The target was a putative AraC family transcriptional regulator from an unclassified Dietzia, possibly a single domain of it.

Target sequence: MTSARPTTPDRHRRDRQRMQQHLRENLSDSSLSVAASSAALFMSVRYVQKVFAQAGTTPMAWLVDCRIGEARRLLGETSLPIGEVARMVGYRDTAQFSRSFKSRTGCSPSAFRGGRSTSIS

Starting nanobody, numbered sequentially along the chain: QVKLEESGGGLVQAGGSLRLSCAASGRTFDIDDMGWFRQTPGKERELVAAIALGSGSAHYADSVKGRFTISRDNAKSTVYLQMNSLKPEDTAVYYCAASDDDSGEIYWGPGTQVTVSS

Backbone model:
Amino acid sequence: MTSARPTTPDRHRRDRQRMQQHLRENLSDSSLSVAASSAALFMSVRYVQKVFAQAGTTPMAWLVDCRIGEARRLLGETSLPIGEVARMVGYRDTAQFSRSFKSRTGCSPSAFRGGRSTSIS
Amino acid sequence: QVKLEESGGGLVQAGGSLRLSCAASGRTFDIDDMGWFRQTPGKERELVAAIALGSGSAHYADSVKGRFTISRDNAKSTVYLQMNSLKPEDTAVYYCAASDDDSGEIYWGPGTQVTVSS
């Protein structure tokens, strides 16, 4: 019996998942960058962009999705101020957070919290 | 395929210095990053330092920042690890690594022993 070695698609999927986990674990760090994250995992930036593109996204777009997902949770489950939610999900600038949130969800953070889930889709 | 050959390991007193070298040969076209990992028995291999061959940007593990310096000589397809202020906890087998940015494959050298005596 010979052991099978990973195929290139299996390696790419595993490496993408390793980067995704790293980004998720560090999402609150406002200085997080693709370059620093790639270096920490011993992957080139070019390679990281390639394996995320194979999944139809980019590392930064995926990170923003993670941050906004966590922000939705915090907005729905807590009464934390909008600025504090922004900082907890890795934004230094509350205005930038609000623009990113609206871009992904269709409404501002305050409207999301105040608009109740019945009107948001 | 890429072949990596390390040199420069050995025995050194605590506080001392060593310089590791790693020469790459073979099909190096798609190698974007090179670096150094280290391993002690019973533990996983850990990244020590990495350098992007195109830009020269370097990354270091927290445990070695300020003491170790990675550098490259692209004309010789070689990277170096200058290890200063060595501590007994730096004792490990040091492996050169190179990453292929097309396949994601990592090529490894055979390793060189670094032993830091107190």

All structures were modelled, so every binding effect is a prediction rather than a measurement.

## Variant 1

Ser103Phe, in CDR3, had a strongly negative predicted effect. The serine backbone had hydrogen-bonded to target His12, whereas the variant could not be placed reliably. An aromatic ring may have been too bulky here.

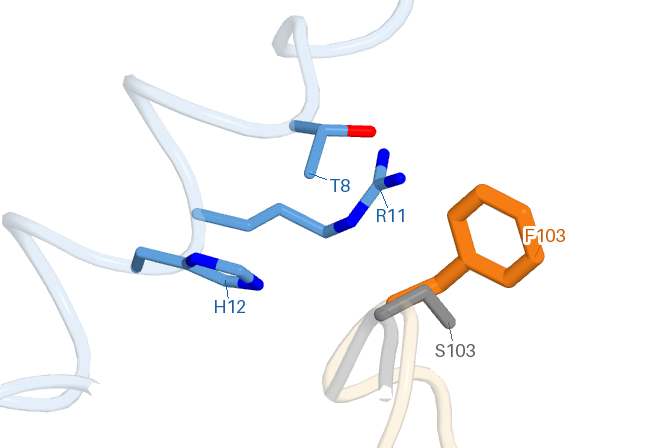
Ser103Phe near target Thr8, Arg11 and His12, with the old side chain gray, the new one orange and target residues blue. Throughout, dashed lines are the polar contacts of just the one model drawn; the text counts only contacts that most of the models share.

## Variant 2

With Gly104Arg in CDR3, predicted binding was greatly reduced. The glycine had grazed target Arg11, Asp15 and Tyr47, and the variant had no dependable binding mode. Arginine's length, or its positive charge near Arg11, may have been responsible.

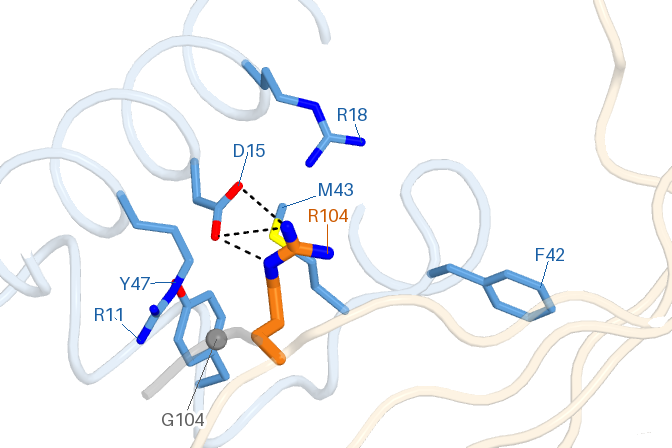
Gly104Arg with target Arg11, Asp15, Phe42 and Tyr47.

## Variant 3

Asp33Glu in CDR1, together with Gly104Arg and Ile106Thr in CDR3, reduced predicted binding. Binder Asp33 had rested against target Phe42 and Ser44, and Ile106 against Phe42. The variant's placement was uncertain. Gly104Arg had been harmful alone, but the other effects could not be separated.

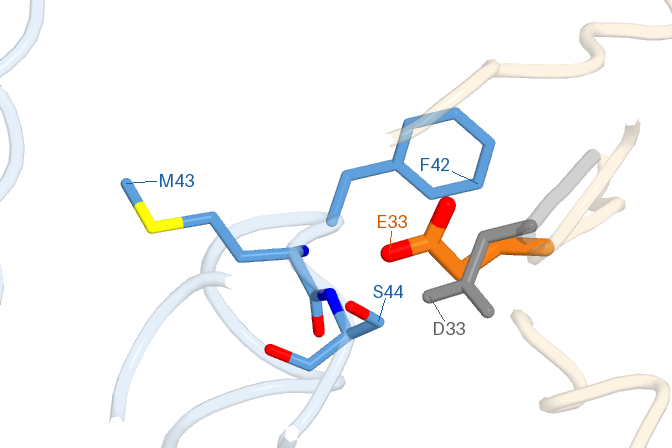
Asp33Glu with target Phe42, Met43 and Ser44.

## Variant 4

The modelled interface deteriorated sharply with Gly35Thr in CDR1. The glycine had lain at the edge of target Phe42, and no credible complex emerged after substitution. Its lack of a side chain probably left room for the target's ring.

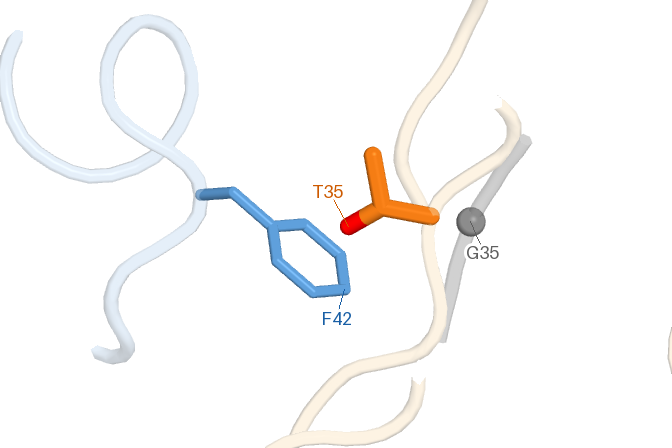
Gly35Thr beside target Phe42, with the variant overlaid on the parent's pose.

## Variant 5

Asp33Ile in CDR1, Ala58Thr in CDR2 and Gly104Asn in CDR3 greatly improved predicted binding, and this variant became the parent. Ile33 kept the aspartate's contacts with target Phe42 and Ser44 and added Ser38, Ala39 and Met43, a largely nonpolar patch plausibly better suited to an uncharged side chain. Asn104 lay against target Met43 and Tyr47 and hydrogen-bonded to the Ser44 backbone. Thr58 only brushed target Ala39, where alanine had made no steady contact.

Binder Asp32 also gained a hydrogen bond to the target's Val45 backbone, and framework Leu47 switched from target Ala40 to Phe42. No single substitution could be credited.

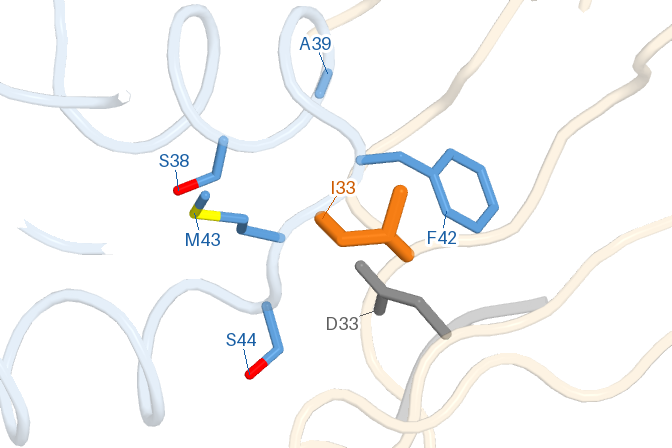
Asp33Ile with target Ser38, Ala39, Phe42, Met43 and Ser44.

## Variant 6

Ala97Phe, at the base of CDR3, greatly reduced predicted binding. The alanine had sat against target Phe42, and the variant found no reliable orientation. The added ring probably competed for the space Phe42 occupied.

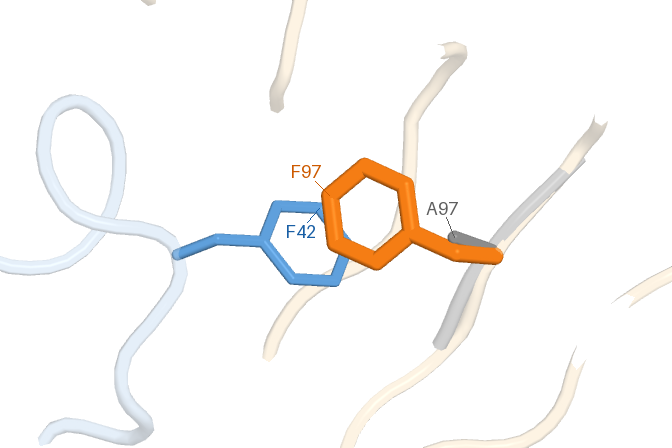
Ala97Phe beside target Phe42, with the variant overlaid on the parent's pose.

## Variant 7

Ser57Ile and His59Trp in CDR2, with Asp100Leu in CDR3, left predicted binding essentially unchanged. The new side chains met the same target residues as the old: Ala35 and Ala36 for Ile57, Ala39 and Ala40 for Trp59, and marginally Ser44 for Leu100. Binder Ile33 lost target Ser38 and Ala39, and binder Ala50 lost Ala39. The added hydrophobic bulk brought no net benefit.

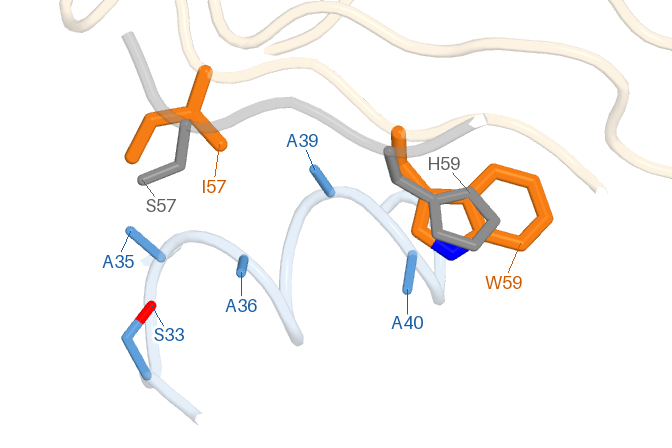
Ser57Ile and His59Trp with target Ala35, Ala36, Ala39 and Ala40.

## Variant 8

The predicted effect of His59Tyr in CDR2 was neutral. Tyrosine covered target Ala39 and Ala40 as histidine had, suggesting that this helical surface accepted different rings. Binder Ile33 again lost target Ser38 and Ala39, and Ser57 lost Ala36.

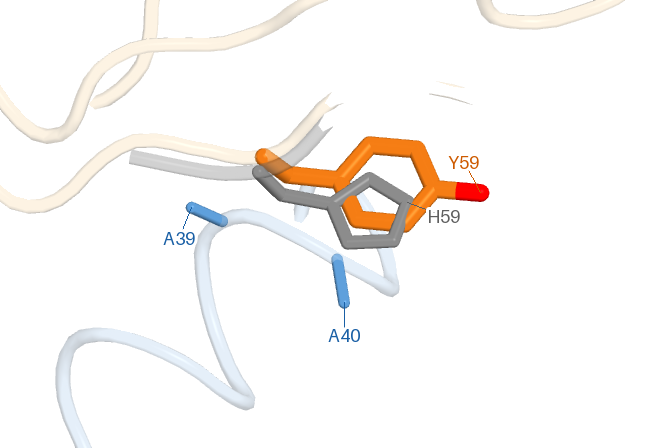
His59Tyr with target Ala39 and Ala40.

## Variant 9

Asn104Leu in CDR3 left predicted binding about the same. Leucine gave up the asparagine's contacts with target Met43, Ser44 and Tyr47 and merely skimmed Arg11. Binder Asp102 also lost its backbone hydrogen bond to target Lys50. The asparagine's interactions therefore appeared dispensable.

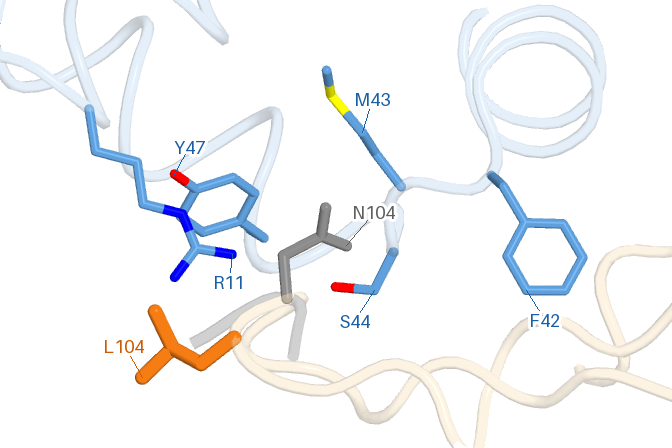
Asn104Leu with target Arg11, Met43, Ser44 and Tyr47.

## Variant 10

With Ala50Phe in CDR2, the modelled interface deteriorated markedly. Phenylalanine still met target Ala39 and Phe42, but the nanobody shifted, presumably to accommodate the ring. Binder Asp32 gained a hydrogen bond to target Ser44 but lost its packing there and its bond to the Val45 backbone. Binder Ile33 lost target Ser38, while Ser103 gained packing against Arg11.

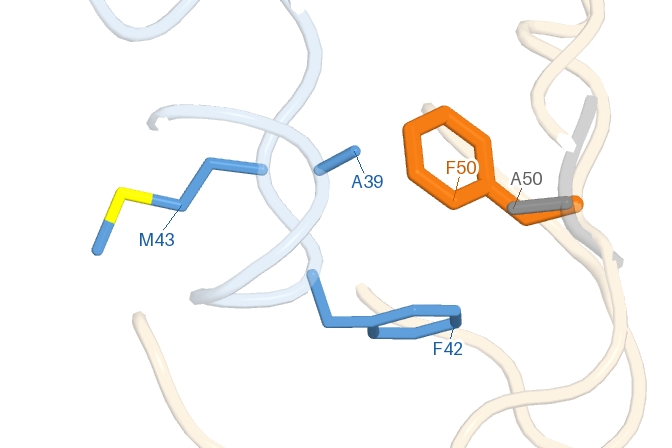
Ala50Phe with target Ala39, Phe42 and Met43, with the parent overlaid on the new pose.

## Variant 11

Ser99Tyr in CDR3 had a negative predicted effect. Tyrosine extended the serine's contact with target Phe42 to Met43 and Ser44, and binder Leu47 and Asp101 gained contacts with Ala40 and Ser44, respectively. However, binder Asp32 lost its bond to the target's Val45 backbone, and Ile33 lost Ser38 and Ala39. The large ring may have unsettled CDR1.

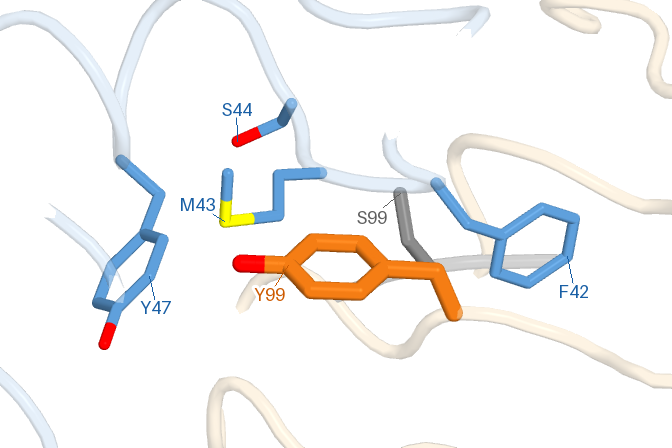
Ser99Tyr with target Phe42, Met43, Ser44 and Tyr47.

## Variant 12

Predicted binding improved with Ser103Thr in CDR3, which was carried forward. In the parent, the serine backbone hydrogen-bonded to target Arg11, and threonine did the same, so the contacts did not explain the gain. A small branched side chain may have steadied the loop without phenylalanine's bulk.

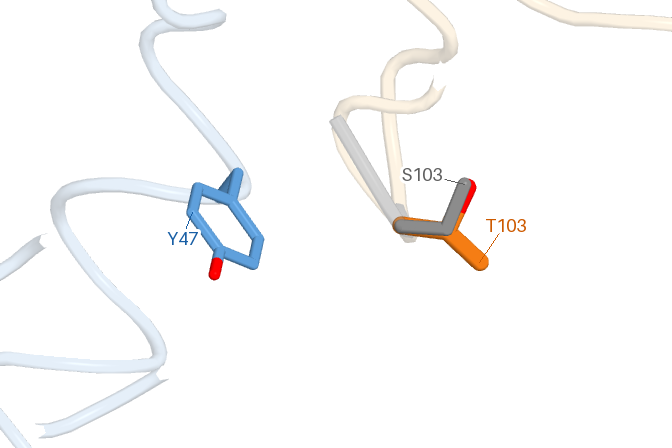
Ser103Thr with target Tyr47.

## Variant 13

Ser99Pro in CDR3 improved the modelled interface and was retained in the parent. Like tyrosine, proline added target Met43 and Ser44 to the Phe42 contact, so reaching them did not alone explain the gain. Here, binder Asp32 also gained packing and a salt bridge with target Arg46, and the Phe29 backbone hydrogen-bonded to that arginine, although Ile33 lost Ser44. The compact, rigid ring may have shaped CDR3 while letting CDR1 approach.

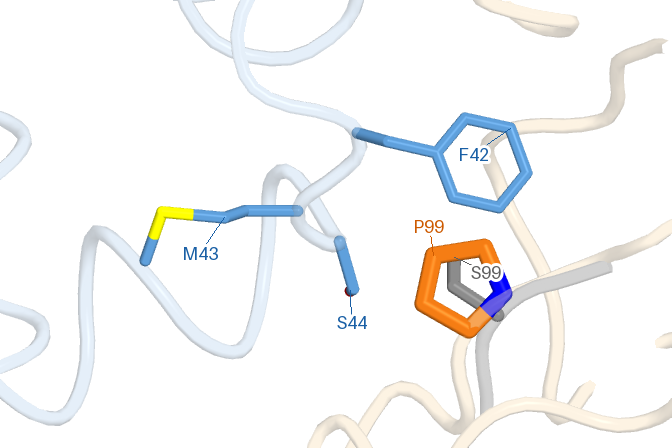
Ser99Pro with target Phe42, Met43 and Ser44.

## Variant 14

Asp102Gly in CDR3 made no appreciable difference to predicted binding. Glycine kept the backbone hydrogen bond to target Lys50 but removed the salt bridge, and binder Asp101 lost its backbone bond to target Tyr47. The Lys50 charge pair apparently contributed little.

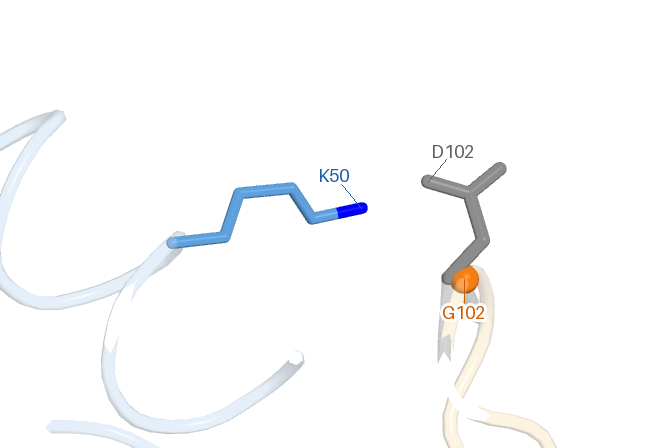
Asp102Gly with target Lys50.

## Variant 15

For Ser55Lys in CDR2, predicted binding was effectively unchanged. Lysine turned a glancing contact with target Ala35 into fuller packing, but alanine offered its charge no partner.

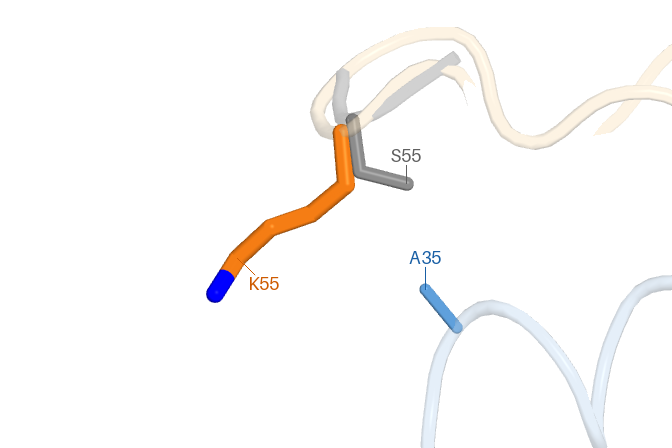
Ser55Lys with target Ala35.

## Variant 16

The predicted effect of Asp32Asn in CDR1 was negative. Asparagine preserved the hydrogen bonds to target Ser44 and the Val45 backbone but lost all contact with Arg46. Binder Phe29 and Asp101 also lost their hydrogen bond and salt bridge, respectively, to Arg46, although Asp101 gained a bond to Ser44. Because the two side chains are similar in size, the result pointed to the negative charge as an anchor for this arginine.

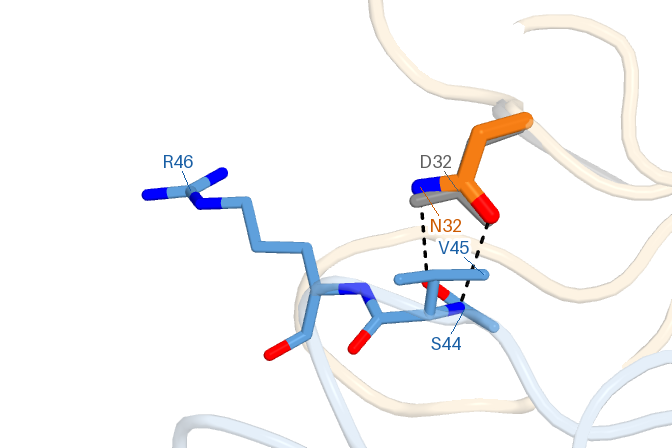
Asp32Asn with target Ser44, Val45 and Arg46.

## Final design and target preferences

Variant 13 was the best overall, carrying Asp33Ile, Ala58Thr, Ser99Pro, Ser103Thr and Gly104Asn. Its interface was confidently modelled, and predicted binding was greatly improved over the starting nanobody.

Final sequence: QVKLEESGGGLVQAGGSLRLSCAASGRTFDIDIMGWFRQTPGKERELVAAIALGSGSTHYADSVKGRFTISRDNAKSTVYLQMNSLKPEDTAVYYCAAPDDDTNEIYWGPGTQVTVSS

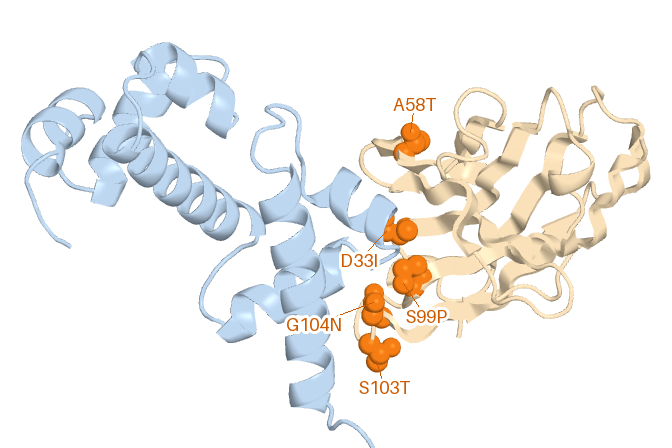
The final complex, with the target pale blue, the binder pale orange and side chains differing from the start as orange spheres.

The predictions favored a nonpolar pocket around the target's loop residue Phe42, formed by binder Ile33, Phe37, Leu47, Ala50, Ala97, Pro99 and Ile106. Positions 35, 50 and 97 were best kept small, and position 99 suited compact proline. Isoleucine fitted at 33, although its benefit was never isolated.

Beside this pocket, the models favored acidic side chains facing target Arg46, supplied by binder Asp32 and Asp101, of which only Asp32 was tested. Threonine was preferred at binder position 103, while asparagine and leucine were comparable at 104. Larger CDR2 side chains at 55, 57 and 59 offered no predicted gain, and the salt bridge to target Lys50 appeared optional.

The predictions argued against crowding Phe42, placing large aromatic rings at binder positions 99 or 103, introducing arginine at 104, or neutralizing Asp32.